# Substitutions in a nanobody against a nuclear transport factor 2 family protein

The target is a nuclear transport factor 2 family protein: MNDDIKAIEAATWTYLDGLYEGDVEKLASVFHPTSALTQSLDGELKVVPRENWFEAVRGRKSPKEAGLERGDHVLAIDLVGPSMALVKVKCQMPPRYFTDLLSFLKVDGKWVVAQKVFMTETGK

The starting nanobody, numbered sequentially along its chain, is: EVQLVESGGGLVQPGRSLTLSCAASGFTSSTNFMGWYRQAPGKQRELVAAIYKDDAYYADSVKGRFTISRDNAKNSIYLQMNSLRPEDTALYYCAAELLKTLKYYWGQGTQVTVSS

Predicted starting complex, target first:
């Protein structure tokens, strides 16, 4: 297994664990300070900067604390040259089900998420 | 400003029913995640039921007894609680996550006590 792929996969699971646990320190270890969560919501672009997202995570019961069923899947890791990757994941906070596209960059020798683009579905 | 106001809690005997209401203001209920959580003494706050668009989720402990619903005209959600048990005794909170900002909001809670 490529060492970069191992590092990207490990970072992806740190994100998924951090999300489930509501662990902002885990999320901060993966998401660059300048990153954001971006979606098309009813046809409009919505961008939530990392720090606003962390405020939201701190202000809610985590999926773990709420007793939600976990359903995480890493569907693809596409490594692009020495410093860029795209990771596709599925996760959930029922009745909401998410598909994330995590844009990774290698910055100062470390793989970090520069941007998350995602969508929310219902009816799994 | 976003506000969530719960009502309908009270003291009831086992086997009886209650309906909780949560009136939302400052956002549209029908286009956002909303849910009911509860916290029993000495326990962590847990999700009881949630609604997003037309889909509902229920915790296993309340399936078949509780129903979440939404009234768009009143910008409100409800929790119909049937066949109440002593273990349903808790402070019940309404919550919303606004999809535009991902911010989460909580109401003040309404007490439900199920006792003989």
């Amino acid at each position: 297994m490529n060492d970069d792929i191992k590092a990207i996969e490990a970072a992806t699971w740190t994100y998924l664990d951090g999300l489930y646990e509501g662990d902002v320190e885990k999320l901060a270890s993966v998401f660059h300070p300048t990153s954001a969560l971006t979606q098309s919501l009813d046809g409009e672009l919505k961008v939530v900067p990392r720090e606003n997202w962390f405020e939201a995570v701190r202000g809610r019961k985590s999926p773990k604390e709420a007793g939600l069923e976990r359903g995480d899947h890493v569907l693809a890791i596409d490594l692009v040259g020495p410093s860029m990757a795209l990771v596709k994941v599925k996760c959930q906070m029922p009745p909401r089900y998410f598909t994330d596209l995590l844009s990774f960059l290698k910055v100062d020798g470390k793989w970090v998420v520069a941007q998350k683009v995602f969508m929310t579905e219902t009816g799994k | 400003e976003v506000q969530l106001v719960e009502s309908g809690g009270g003291l009831v005997q086992p086997g009886r029913s209650l309906t909780l209401s949560c009136a939302a203001s400052g956002f549209t209920s029908s286009t956002n995640f909303m849910g009911w959580y509860r916290q029993a003494p000495g326990k962590q706050r847990e999700l009881v039921a949630a609604i997003y668009k037309d889909d509902a989720y229920y915790a296993d402990s309340v399936k078949g007894r509780f129903t979440i619903s939404r009234d768009n005209a009143k910008n409100s959600i409800y929790l119909q609680m049937n066949s109440l048990r002593p273990e349903d005794t808790a402070l019940y909170y309404c919550a919303a996550e606004l999809l535009k900002t991902l911010k989460y909001y909580w109401g003040q809670g309404t007490q439900v006590t199920v006792s003989s």

All structures and effects on binding here are computed, and none has been measured experimentally.

## Y57E

Is binding lost with Y57E? Yes, predicted binding declines, so the starting design remains the baseline. Tyr57, in the binder's CDR2 loop, rests against target Leu68, Pro94 and Pro95. The glutamate candidate has no reliable modeled position, but a negative charge probably suits this nonpolar patch poorly.

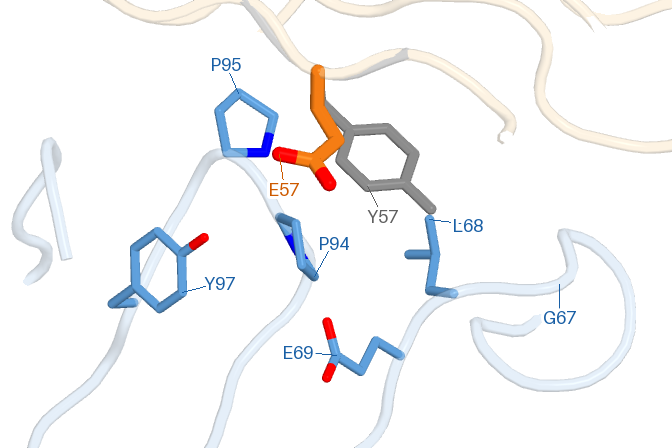
Y57E is overlaid on the earlier pose, with the old side chain gray, the new one orange and target residues, including Leu68, Pro94 and Pro95, blue. Each close-up shows one of several predicted models, with close polar atoms joined by dashes; the text goes by what most predictions agree on, which may be fewer bonds.

## E97L

If the binder carried E97L, would its binding get stronger? No, it is predicted to weaken greatly instead. Glu97 in CDR3 forms a salt bridge with target Arg96. Leucine cannot pair with that charge, which may be why this candidate finds no convincing fit.

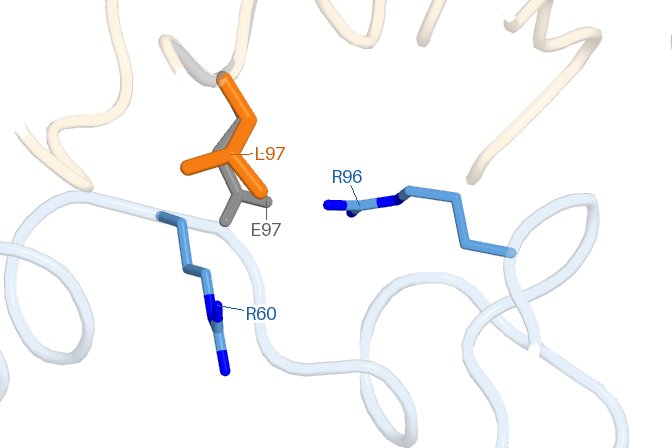
E97L is overlaid on the earlier pose beside target Arg60 and Arg96.

## I51L and Y104M

Are I51L and Y104M harmful or helpful together? Very harmful, according to the prediction. In the baseline, CDR2 Ile51 only grazes target Pro95, while CDR3 Tyr104 lies against target Arg60. The candidate cannot be placed reliably, so its contacts offer no explanation and neither substitution can be singled out.

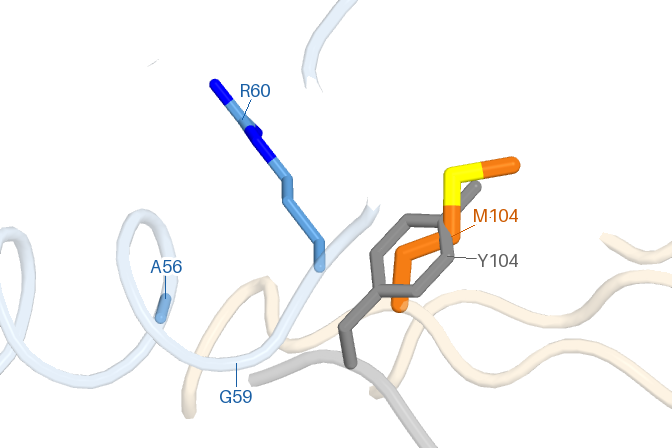
Y104M is shown with target Ala56, Gly59 and Arg60.

## Y57H

Is binding lost with Y57H? No, a large gain is predicted, and this candidate becomes the baseline. Binder His57 touches target Leu68, Pro94 and Pro95, just as tyrosine does. A smaller, mostly neutral ring may fit this patch more comfortably, though the unchanged contacts do not explain so large a gain.

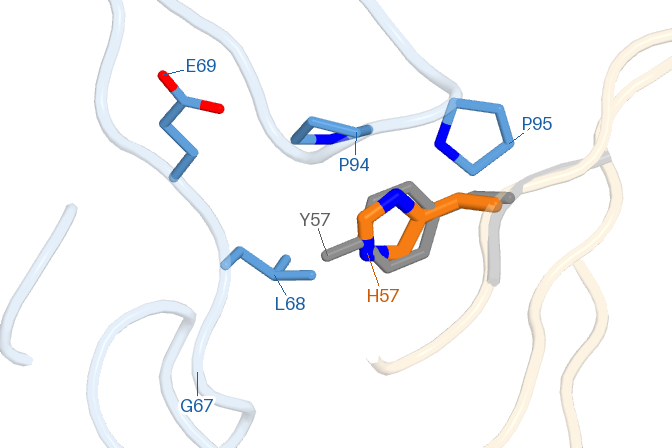
Y57H is shown with target Leu68, Pro94 and Pro95.

## Y52W and K53Y

Would Y52W with K53Y strengthen binding? No, modeled binding weakens sharply. In CDR2, Tyr52 sits against target Arg96, Thr120 and Thr122, and binder Lys53 also meets Thr122. The bulkier replacements may crowd this surface, but there is no trustworthy model of the new complex to confirm it.

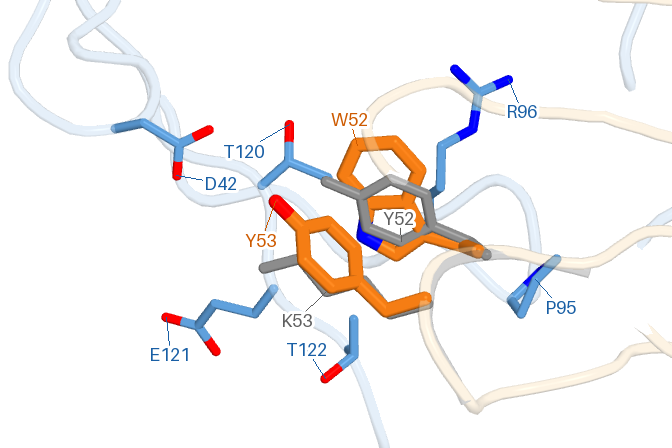
Y52W and K53Y appear near target Arg96, Thr120 and Thr122.

## L99S and Y104F

Is combining L99S and Y104F harmful or helpful? Helpful, the prediction suggests, and both CDR3 substitutions join the baseline. Binder Ser99 keeps the backbone hydrogen bond to target Gln39 and the contact with Leu41, while binder Phe104 stays against target Arg60. Binder Glu97 gains a salt bridge to Arg60, so the pair may help by letting the loop settle differently.

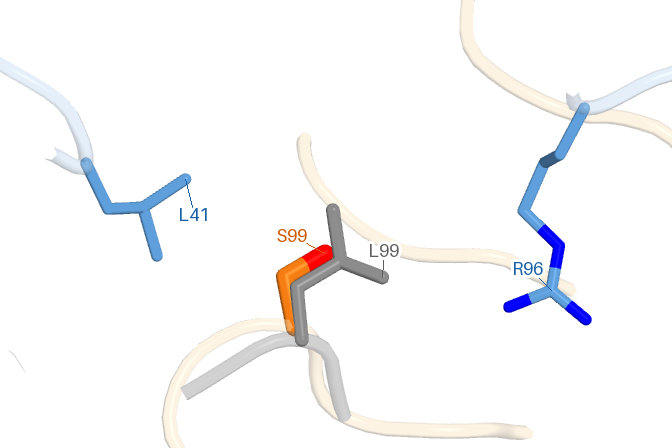
L99S is shown with target Leu41 and Arg96.

## E97I

Does E97I cost binding? Yes, predicted binding falls steeply. Binder Glu97 now bridges target Arg60 and Arg96, and with isoleucine no dependable binding arrangement emerges. As with leucine, a hydrocarbon side chain presumably leaves these arginines without their negative partner.

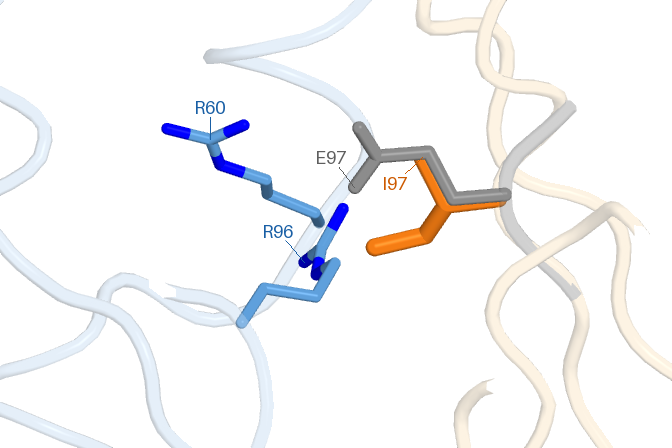
E97I is overlaid on the earlier pose beside target Arg60 and Arg96.

## S29V and D55G

If the binder carried S29V and D55G, would it bind more strongly? Yes, it is predicted to, and both are carried forward. Position 29 in CDR1 has no lasting target contact before or after. In CDR2, Gly55 gives up aspartate's hydrogen bonds to target Thr122 and the Gly123 backbone, along with its salt bridge to Lys124. Binder Lys53 also slips off Thr122.

In exchange, binder Asp54 hydrogen-bonds to Thr122, and binder Leu47 and Ala50 settle against target Leu68 and Pro95, respectively. Glycine's flexibility may permit this shift, although its effect cannot be separated from valine's.

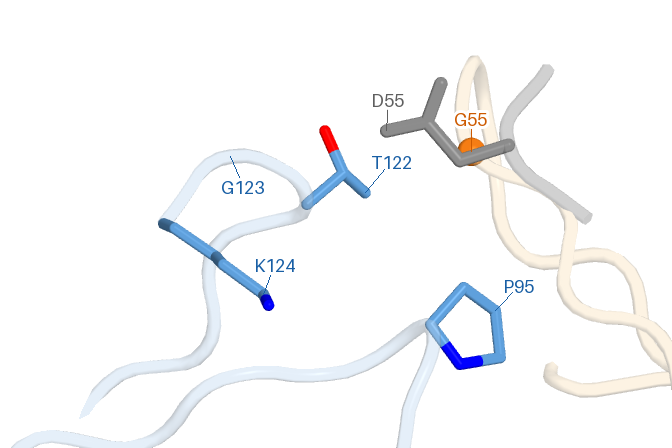
D55G is shown with target Pro95, Thr122, Gly123 and Lys124.

## E97D and L102S

Are E97D and L102S harmful or helpful? Very harmful, by the model's estimate. In CDR3, Asp97 keeps the salt bridges to target Arg60 and Arg96, while Ser102 retains target Val48 but loses Leu37. Binder Ser99 loses its hydrogen bond to target Gln39 and framework Leu47 leaves target Leu68, although framework Tyr37 picks up target Lys61. The shorter acid may pull the loop out of place, the lost nonpolar contact may matter, or both.

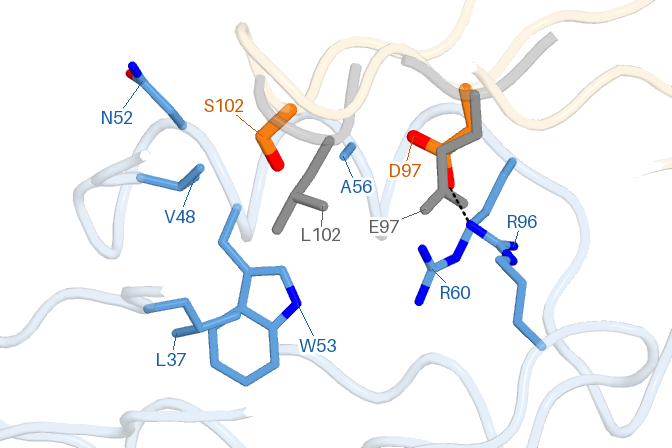
E97D and L102S appear with target Leu37, Val48, Arg60 and Arg96.

## A56K and F104Q

Is binding lost with A56K and F104Q? No, predicted binding improves, making this the new baseline. Position 56 in CDR2 only brushes target Pro95 with either side chain. In CDR3, Gln104 stays against target Arg60 and adds a hydrogen bond to the Lys61 backbone, which a phenyl ring cannot make.

That bond may outweigh the loss of binder Leu102's contact with target Leu37 and of framework Trp106's hydrogen bond to the target Gly59 backbone. A contribution from A56K remains possible.

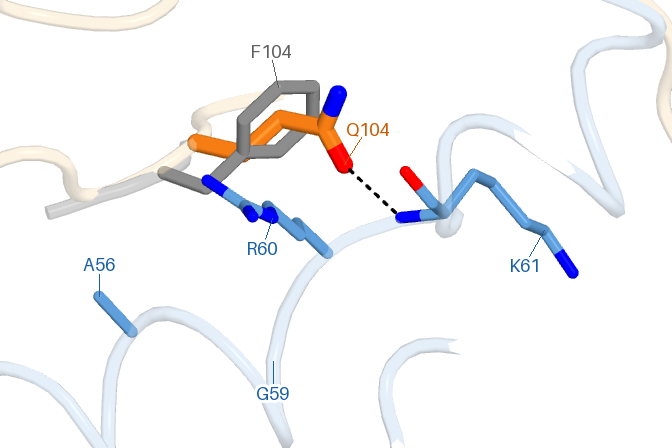
F104Q is shown with target Gly59, Arg60 and Lys61.

## Y52F and T101K

Would binding get stronger with Y52F and T101K? No, it is expected to become much weaker. Binder Phe52 keeps tyrosine's contacts with target Arg96, Thr120 and Thr122. In CDR3, Thr101 skims target Val48 and Ala56, whereas Lys101 has no stable partner.

Binder Glu97 loses its bridge to target Arg60, and binder Ser99 its bond to target Gln39. The added charge may unsettle CDR3, but the missing tyrosine hydroxyl could also matter.

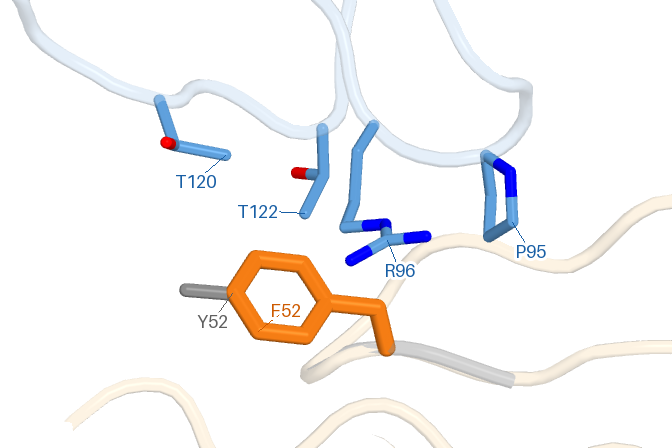
Y52F is shown with target Arg96, Thr120 and Thr122.

## K53L and E97L

Do K53L and E97L hurt or help? They hurt badly in the prediction, and the candidate's placement is uncertain. Binder Lys53 hardly reaches target Thr122 in the baseline, whereas Glu97 pairs with target Arg60 and Arg96. Losing the acid is the likelier cause, given the earlier result for E97L alone.

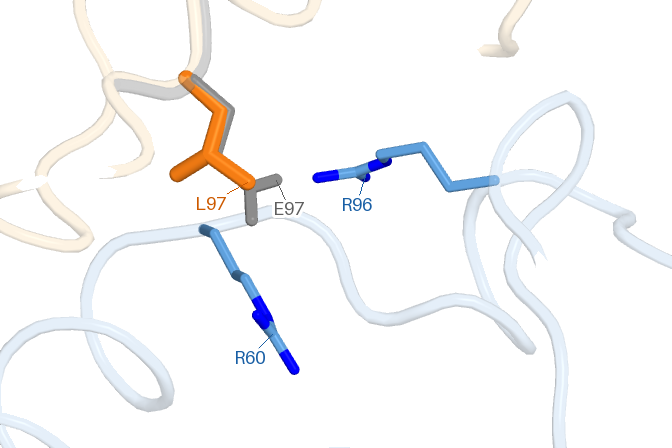
E97L is laid onto the earlier pose with target Arg60 and Arg96.

## F33E and L102M

Is binding lost with F33E and L102M? No, predicted binding is roughly preserved, and the baseline stays as it is. In CDR1, Phe33 lies against target Pro95 and Arg96, while glutamate gives up the proline and adds a salt bridge to the arginine. Binder Met102 keeps target Trp53 and trades Val48 for Leu37 and Phe118. Each substitution may be neutral, or their effects may cancel.

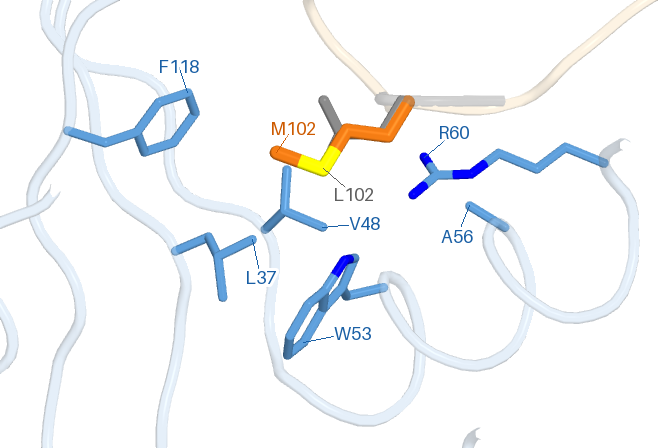
L102M is shown with target Leu37, Val48, Trp53 and Phe118.

## S99F and K100W

If the binder carried S99F and K100W, would binding strengthen? No, a large drop is predicted. In CDR3, Phe99 contacts target Gln39, Leu41 and Lys46, and its backbone hydrogen bond moves from Gln39 to Lys46. Binder Trp100 lies against target Glu44 and Lys46, removing a positive charge close to that lysine. However, binder Glu97 loses its bridge to target Arg60, suggesting that the large rings displace the loop.

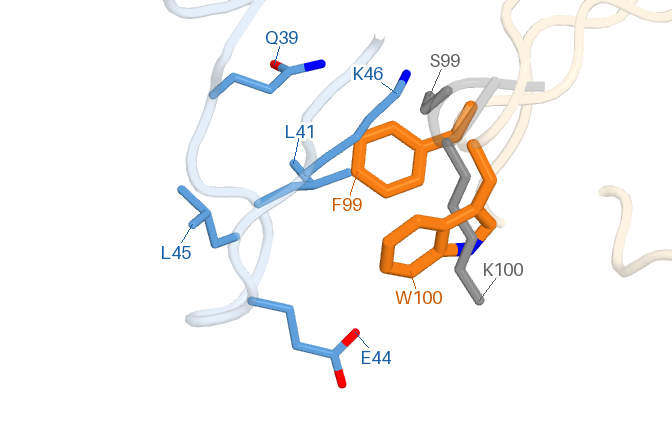
S99F and K100W appear with target Gln39, Leu41, Glu44 and Lys46.

## K56F and S99I

Are K56F and S99I harmful or helpful? Harmful, the model suggests. Binder position 56 still only grazes target Pro95. Binder Ile99 keeps target Leu41 but loses the backbone bond to Gln39, while binder Tyr52 and His57 lose target Thr120 and Leu68, respectively. Size alone seems an unlikely cause, since the original leucine at 99 supports that bond.

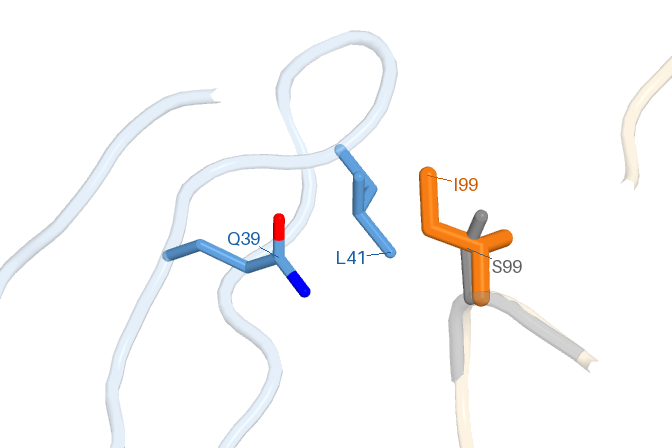
S99I is shown with target Gln39 and Leu41.

## Y52A and L102Y

Is binding lost with Y52A and L102Y? Yes, computed binding declines. Binder Ala52 retains little of tyrosine's contact with target Arg96, Thr120 and Thr122. Binder Tyr102 adds target Leu37 and Phe118 to Val48 and Trp53, and hydrogen-bonds to Gln39. Meanwhile, binder Asp54 and Ser99 lose their bonds to target Thr122 and Gln39, respectively. The added contacts apparently fail to cover the losses.

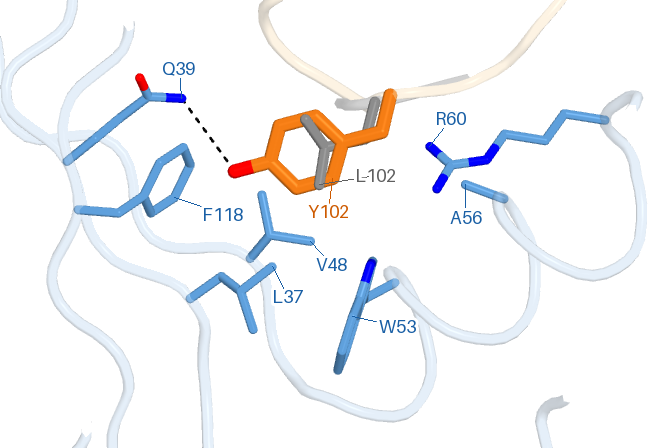
L102Y is shown with target Leu37, Gln39, Val48, Trp53 and Phe118.

## What does this target want from a binder?

The best candidate carries S29V, D55G, A56K, Y57H, L99S and Y104Q, and is predicted to bind far better than the start: EVQLVESGGGLVQPGRSLTLSCAASGFTVSTNFMGWYRQAPGKQRELVAAIYKDGKHYADSVKGRFTISRDNAKNSIYLQMNSLRPEDTALYYCAAELSKTLKQYWGQGTQVTVSS

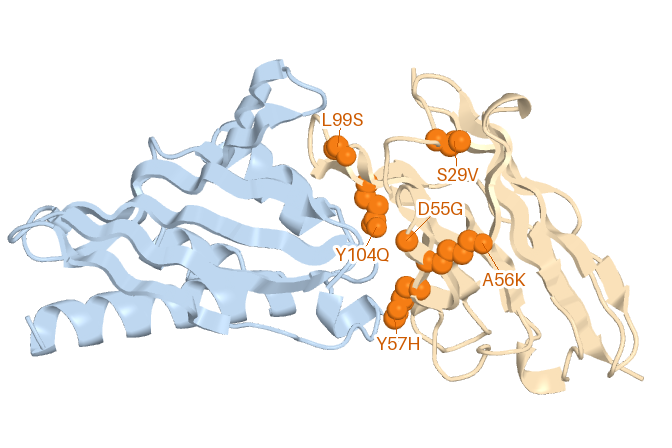
The final complex shows the target in pale blue and the binder in pale orange, with side chains that differ from the start as orange spheres.

The predictions favor glutamate at binder position 97, paired with target Arg60 and Arg96, and histidine at 57 against target Leu68, Pro94 and Pro95. Single substitutions support both choices.

The remaining evidence comes from paired changes and is less certain. It favors binder Tyr52 against target Arg96, Thr120 and Thr122, a flexible Gly55, and a small Ser99 whose backbone bonds to target Gln39. It also favors a nonpolar side chain such as leucine at binder position 102, near target Val48 and Trp53, and glutamine at 104 to reach the target Lys61 backbone.

The predictions argue against nonpolar residues at binder position 97 and glutamate at 57. More tentatively, they discourage replacing Tyr52, putting large rings at both 99 and 100, or adding contacts at the expense of the bonds to target Arg60 and Gln39.